Biochemist: How does a nanobody grip a largely helical surface where greasy side chains lie among charged ones? That is the problem posed by the competence protein ComFB from an Acidobacteriota bacterium.

The target sequence is: MSDASTDRVPDGNAQTSPAAQGEMRRVLGHSLDRIRNAVEVLACRMLEQKLEKCPEIDKSRESIEDMYCLALNRVPSLYYHSTTSFAMRLEEQGPPSDILEALDKAIDYAILKVGQNPPSRYRD

The starting nanobody is: QVQLVESGGGLVQAGGSLRLSCAASGSILIILEMGWYRQAPGKQREVVATSDMFGDTNYADSVKGRFTISRDNDKNTVDLQMNNLKPEDTADYYCRAVLLTLDRRRESYWGQGTQVTVSS

This is the structural model for those sequences.
């Protein structure tokens, strides 16, 4: 459908591209798409490592999504943007230890809460 | 304990290609950045190419369009494909990784270096 560039009807929907979604994150013509939240990436690695040690926890897509969202909503964001010396920034301003500790606890909480009440149980 | 293991250096004629590889192993939670640096005799060590945990890459102006950095997150490796090599690319090349250990300590490591010599 989306790759059918001249689909059934030449309407505006066929011209909506990933670049058009990026336009919602603009200020005075400047794209903000390169601004990233480091907690989103860190949470992926930390959640995966913890779940590998929890064989009895439901690991369906829906449960993992709920755990991820619940954990992210309990910690502050940590935004970065690219500069000419990203390596230097990482050496000077890497993730603060208090944010890492908060994320660790938020993930433990999310695994406990979602693991007791997995969303697949409530889909009916 | 983290180790960086480098490979791929050597002697090559101008216009040729080499591929450098670096693998990180050990007690790693996440690699924040991996990259390649180089140092020619009598010069300061300079960044060549880096790749960060978001997938963003940066290149020195002198290598843009000729070198390509790539990263394999499953293997914790970073490769540098060096094409159209020039004599001024002759240097010792070092892998570097900035990472969080499983104990959530921020640490950085250097490889031992590998020599690249480009003959005219």

Structural biologist: It has to cover the hydrocarbon without stranding the charges. Every structure and every effect on binding we discuss is computed, not measured. Numbering runs sequentially along each chain, with no antibody scheme.

Biochemist: Take R104Y in the binder's CDR3. Arg104 forms a salt bridge with target Asp104 but lies near target Lys50. Does the mutant bind more or less avidly?

Structural biologist: More avidly, the predictions suggest, so it becomes the parent sequence. Tyr104 hydrogen-bonds to target Asp104 and rests against Met46. It probably keeps a polar link while covering a greasy side chain and removing the repulsion from Lys50.

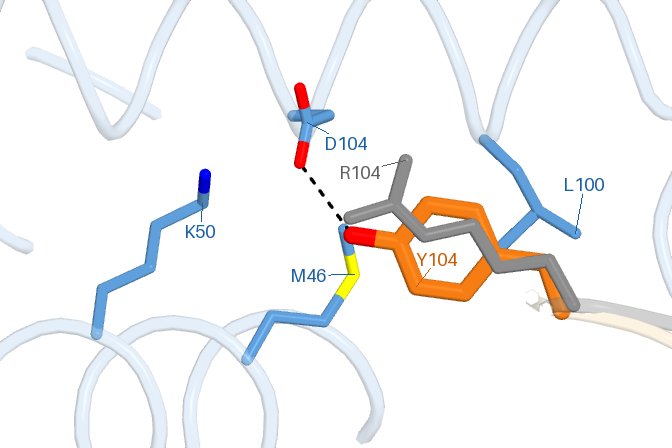
R104Y, with the old side chain in gray, the new one in orange, and target Met46, Lys50, Leu100 and Asp104 in blue. Throughout, dashed lines are the polar contacts of just the one model drawn; the discussion ignores those that don't recur across predictions.

Biochemist: In CDR1, Ile30 lies against target Val41, Leu42 and Arg45. Is I30T a gain or a loss?

Structural biologist: Seemingly a loss, as modelled. The binder sits differently, and Thr30 hydrogen-bonds to Arg45 but leaves Val41 and Leu42. That bond apparently cannot repay the lost hydrophobic contact.

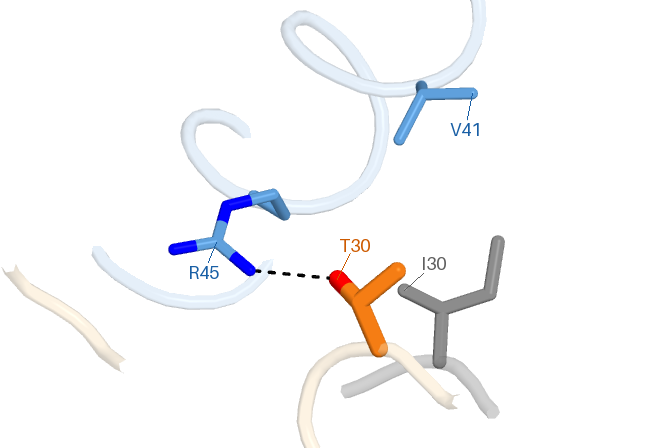
I30T near target Val41 and Arg45, with the old binder laid onto the new pose.

Biochemist: Its neighbour Leu29 touches target Arg45, Met46 and Gln49, with a backbone hydrogen bond to Arg45. Is binding stronger or weaker with L29E?

Structural biologist: Predicted to be much weaker, and no reliable pose emerges. Glutamate might seem a natural partner for Arg45, but it presumably puts a charge where Met46 needs hydrocarbon.

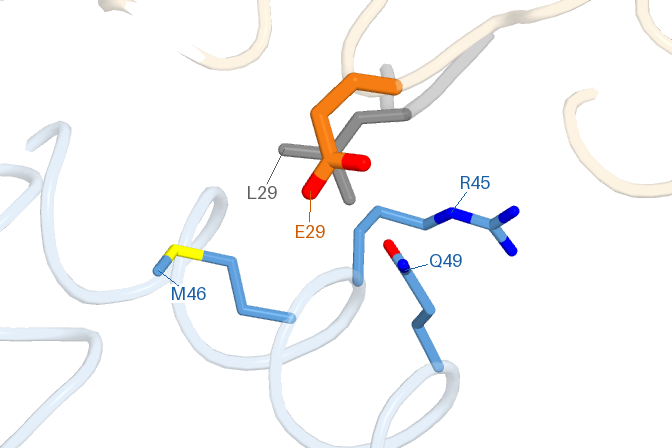
L29E laid onto the earlier pose, beside target Arg45, Met46 and Gln49.

Biochemist: Leu102 in CDR3 rests on target Gln49. Should L102K count as a downgrade from the parent sequence?

Structural biologist: No, a predicted upgrade, and it is carried forward. Lys102 keeps that contact and adds a backbone hydrogen bond to Gln49. Lysine may suit this polar spot, offering a hydrocarbon stem and a tip comfortable in water.

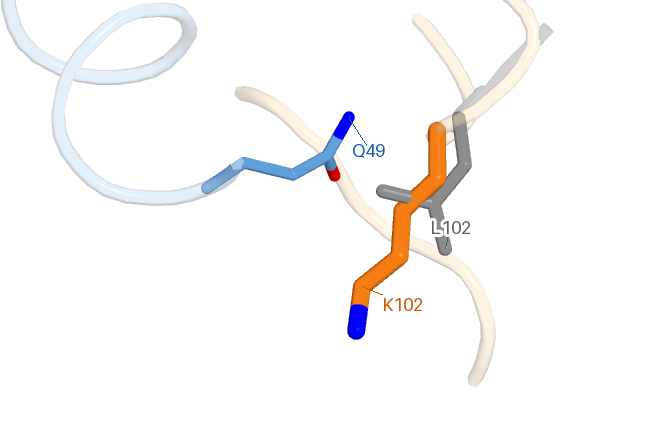
L102K beside target Gln49.

Biochemist: Next is L29S+E33Q. Leu29 covers target Arg45, Met46 and Gln49, while the binder's Glu33 touches the like-charged target Glu91. Does the pair make a better binder?

Structural biologist: No, a far worse one in the prediction. The pose moves, Ser29 hydrogen-bonds to Gln49, Gln33 only grazes Ala87 and Glu91, and the binder's Lys102 loses Gln49. Uncovering Met46 would fit the L29E result, though either substitution could be responsible.

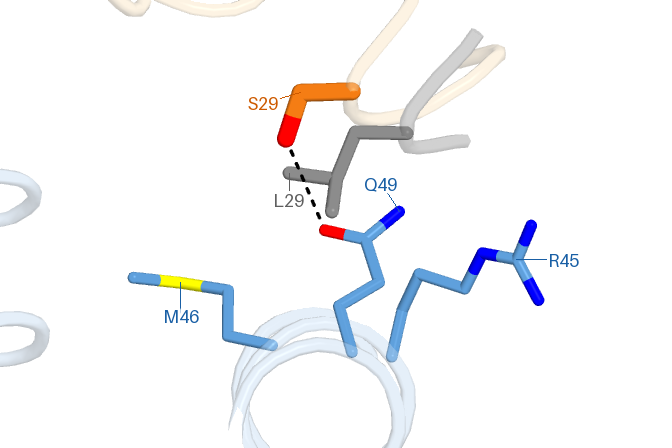
L29S beside target Arg45, Met46 and Gln49.

Biochemist: The binder's Ile30 now contacts target Val41 and Arg45, and its CDR3 Leu100 meets target Pro95 and Leu100. Is complex formation favoured or disfavoured by I30G+L100R?

Structural biologist: Strongly disfavoured, by computation, with no dependable pose. Glycine removes a hydrophobic side chain and arginine brings charge to a greasy patch. Both could hurt, and this mutant cannot separate them.

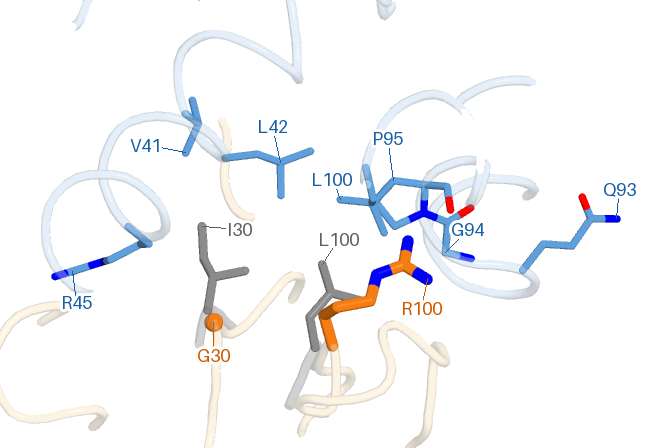
I30G+L100R laid onto the earlier pose, near target Val41, Leu42, Arg45, Pro95 and Leu100.

Biochemist: Leu32 in CDR1 only brushes target Leu90, Gly94 and Pro95. After L32I, is binding more or less avid?

Structural biologist: Less avid, the model suggests. Ile32 settles against Phe86, Ala87 and Leu90, but the binder shifts and its Leu29 loses target Gln49. The contacts do not clearly explain the result; branching near the backbone may disturb the loop.

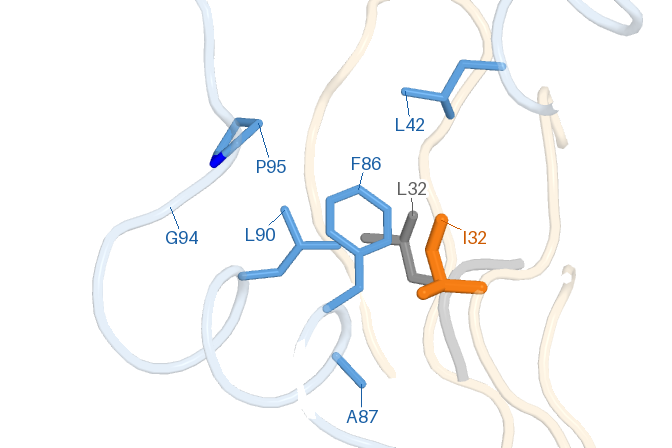
L32I near target Phe86, Ala87, Leu90, Gly94 and Pro95.

Biochemist: Back to Ile30, against target Val41 and Arg45. Would you call I30K a gain or a loss?

Structural biologist: A large predicted loss, with no trustworthy pose. Lysine would bring positive charge beside Arg45 and cover Val41 poorly. As with threonine, the position seems to miss its compact hydrophobe.

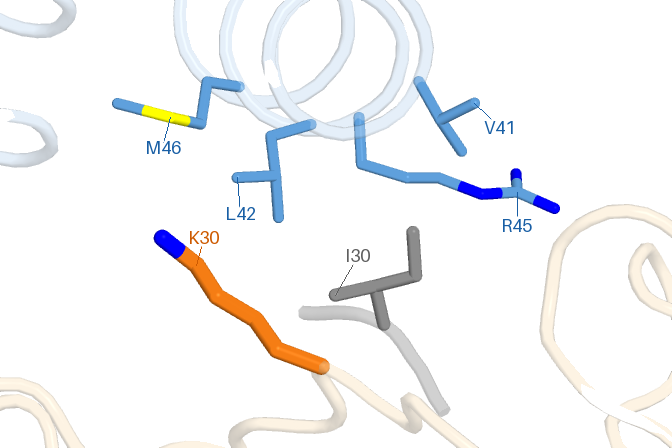
I30K laid onto the earlier pose, near target Val41, Leu42, Arg45 and Met46.

Biochemist: In L32F+D52W, both original residues make only glancing contact: Leu32 with target Leu90, Gly94 and Pro95, and CDR2's Asp52 with target Ser82. Stronger or weaker?

Structural biologist: Much weaker, as predicted. Phe32 reaches Glu91, Gly94 and Pro95, and Trp52 reaches Ala87 and Glu91. However, binder Met53 leaves target Ala38 and Val41, and binder Asp56 loses its salt bridge to Arg36. One or both rings may prop CDR2 away from its seat.

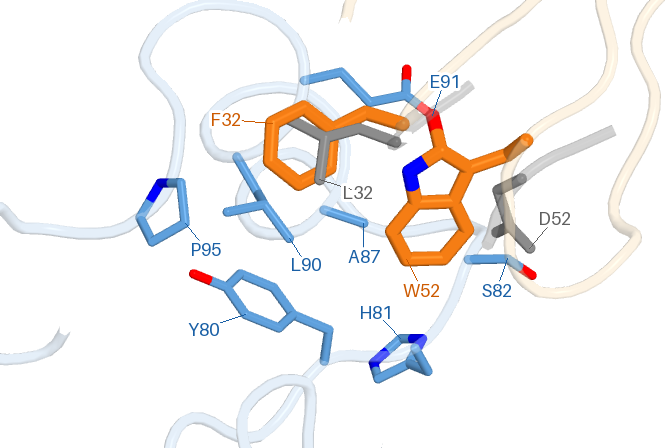
L32F+D52W near target Ser82, Ala87, Leu90, Glu91 and Pro95.

Biochemist: Tyr104 touches target Met46 and hydrogen-bonds to target Asp104. Is Y104V a downgrade?

Structural biologist: Yes, a steep one in the model. Val104 retains only Met46, and as the pose shifts the binder's Leu100 loses target Pro95. Valine probably lacks the reach and polar tip that let both arginine and tyrosine engage Asp104.

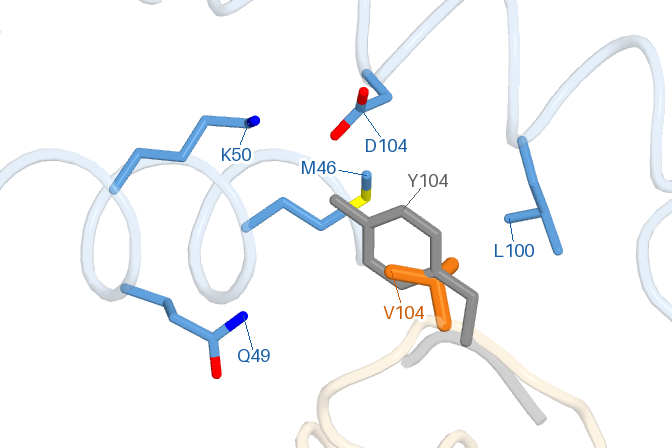
Y104V near target Met46, Gln49, Lys50, Leu100 and Asp104.

Biochemist: Phe54 in CDR2 lies against target Arg36, Ala38, Val41 and Tyr80, and its backbone hydrogen-bonds to Arg36. Does F54V improve the binder?

Structural biologist: No, it is predicted to be far worse, and no convincing pose remains. Valine is hydrophobic too, so the broad, flat ring is likely what matters.

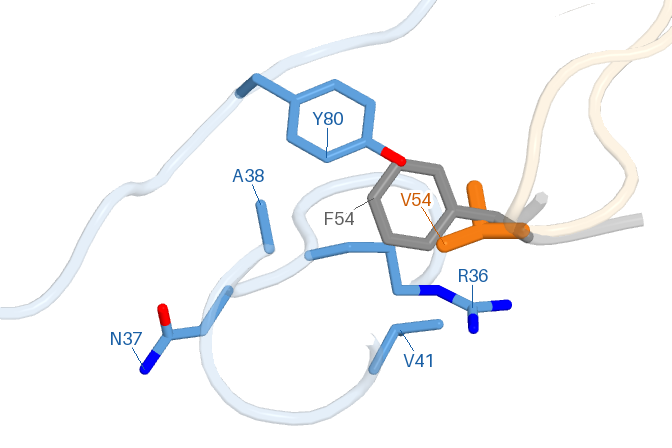
F54V near target Arg36, Asn37, Ala38, Val41 and Tyr80.

Biochemist: Consider N58Y+R106I. Asn58 in CDR2 has no consistent target contact. Arg106 in CDR3 hydrogen-bonds to the backbone of target Glu91 and Glu92 and lies along Glu92, Gln93 and Gly94. Is the complex favoured or disfavoured?

Structural biologist: Favoured, by prediction, and both substitutions enter the parent sequence. Tyr58 also makes no consistent contact, while Ile106 meets target Pro96 and Leu100. The pose shifts, taking binder Glu33 away from Glu91 and into a hydrogen bond with the backbone of target Phe86. Hydrophobic contact and relieved repulsion may both help, but neither substitution can be credited alone.

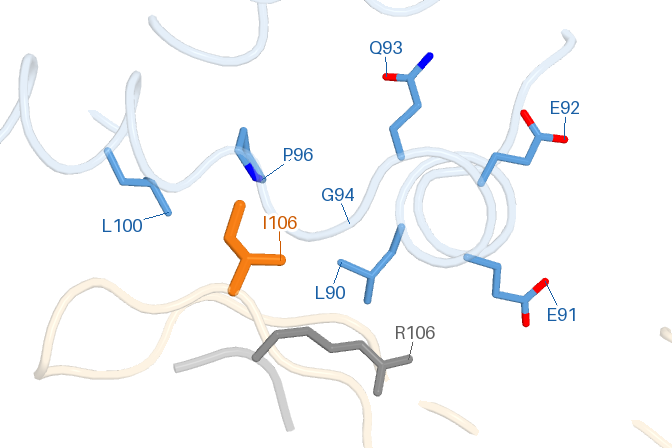
R106I near target Leu90, Glu91, Glu92, Gln93, Gly94, Pro96 and Leu100.

Biochemist: The binder's Leu100 now sits on target Leu42 and Met46. Does L100F bind more or less avidly?

Structural biologist: Far less avidly, the model indicates. Phe100 touches target Leu42 and Leu100 but not Met46, and the binder moves, pulling its Glu33 off Phe86. The ring may be too bulky to fit without displacing other contacts.

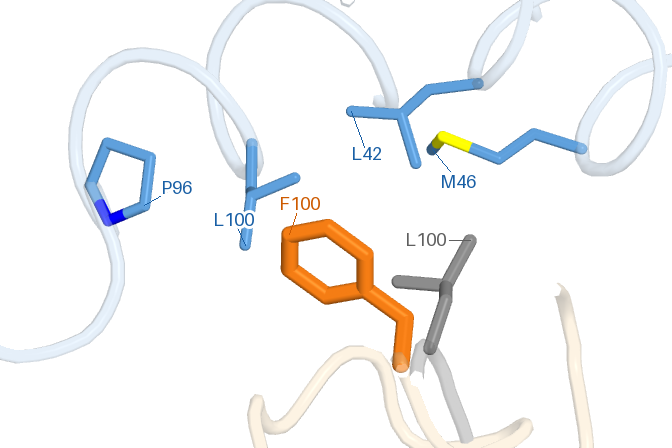
L100F near target Leu42, Met46, Pro96 and Leu100.

Biochemist: Leu32 now contacts target Phe86, and Ile106 contacts target Pro96 and Leu100. Is L32I+I106R a gain or a loss?

Structural biologist: Seemingly a loss, in the prediction. Ile32 touches Phe86 and Ala87, and Arg106 touches Leu90 and forms a salt bridge with Glu91. In the shifted pose, binder Glu33 loses its hydrogen bonds to the target backbone. L32I already fared worse alone, so arginine cannot simply take the blame.

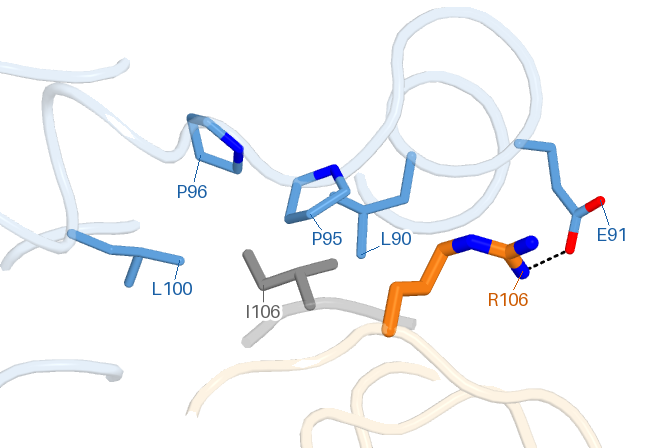
I106R near target Leu90, Glu91, Pro95, Pro96 and Leu100.

Biochemist: And I106V alone, shortening that side chain on target Pro96 and Leu100: stronger or weaker?

Structural biologist: Neither; predicted binding is about equal, and isoleucine stays. Val106 moves to Leu90, Glu91 and Pro95. Binder Glu33 again loses its backbone partners, while Leu32 gains target Ala87 and Leu90. The exchanges may cancel, which suggests those Glu33 bonds are not indispensable.

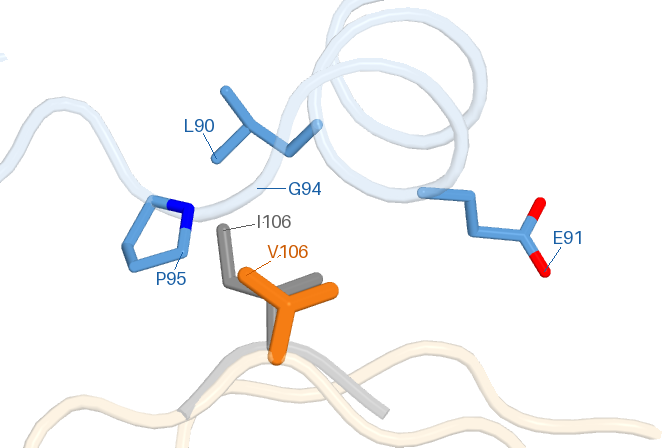
I106V near target Leu90, Glu91, Gly94 and Pro95, with the old binder laid onto the new pose.

Biochemist: In this parent sequence, Phe54 contacts just target Arg36 and Val41. Is F54V a downgrade here?

Structural biologist: Yes, a severe predicted downgrade, again without a credible pose. Even with fewer partners, the ring appears to anchor CDR2.

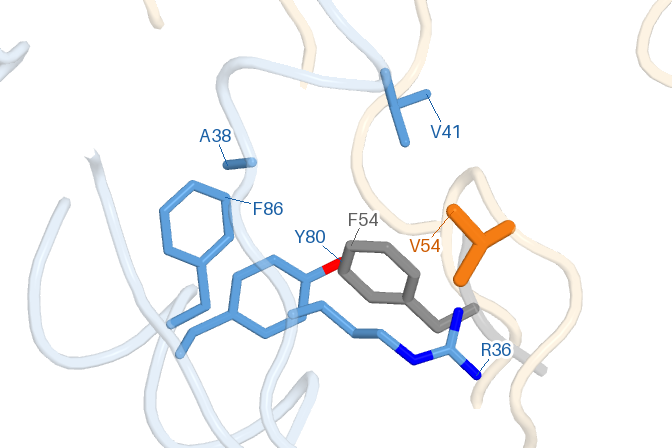
F54V near target Arg36, Ala38, Val41, Tyr80 and Phe86.

Biochemist: Which design comes out best overall?

Structural biologist: The one carrying N58Y+L102K+R104Y+R106I. It is predicted to bind far better than the starting nanobody, though its modelled interface is only moderately certain.

Its sequence is: QVQLVESGGGLVQAGGSLRLSCAASGSILIILEMGWYRQAPGKQREVVATSDMFGDTYYADSVKGRFTISRDNDKNTVDLQMNNLKPEDTADYYCRAVLLTKDYRIESYWGQGTQVTVSS

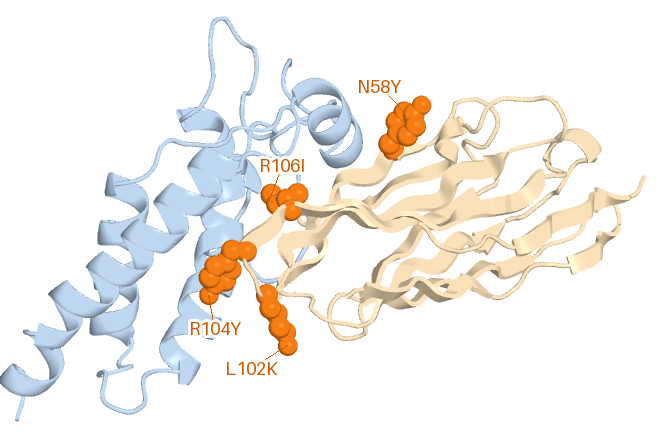
The final complex, with the target pale blue, the binder pale orange and the side chains that differ from the start as orange spheres.

Biochemist: So what does this target want from a binder?

Structural biologist: The predictions favour well-fitted hydrophobes along the target helix running from Ala38 to Lys50. That means binder Leu29 and Ile30 around target Arg45, binder Leu100 on Leu42 and Met46, and the Phe54 ring against Arg36 and Val41. Binder Leu32 is preferred to isoleucine near target Phe86. Met53 and the salt bridges from binder Asp56 to target Arg36 and binder Arg96 to target Glu91 also feature, though none is substituted directly.

Where the surface turns polar, they favour side chains combining hydrocarbon with a polar tip: Lys102 by target Gln49, and Tyr104 reaching from Met46 to target Asp104. Binder position 106 takes isoleucine or valine about equally well.

They argue against charged or small polar residues at binder positions 29 and 30, shrinking 54 or 104 to valine, and adding rings at 100 or at 32 and 52 together. A new hydrogen bond or salt bridge is no guarantee of better predicted binding when hydrophobic contacts are given up.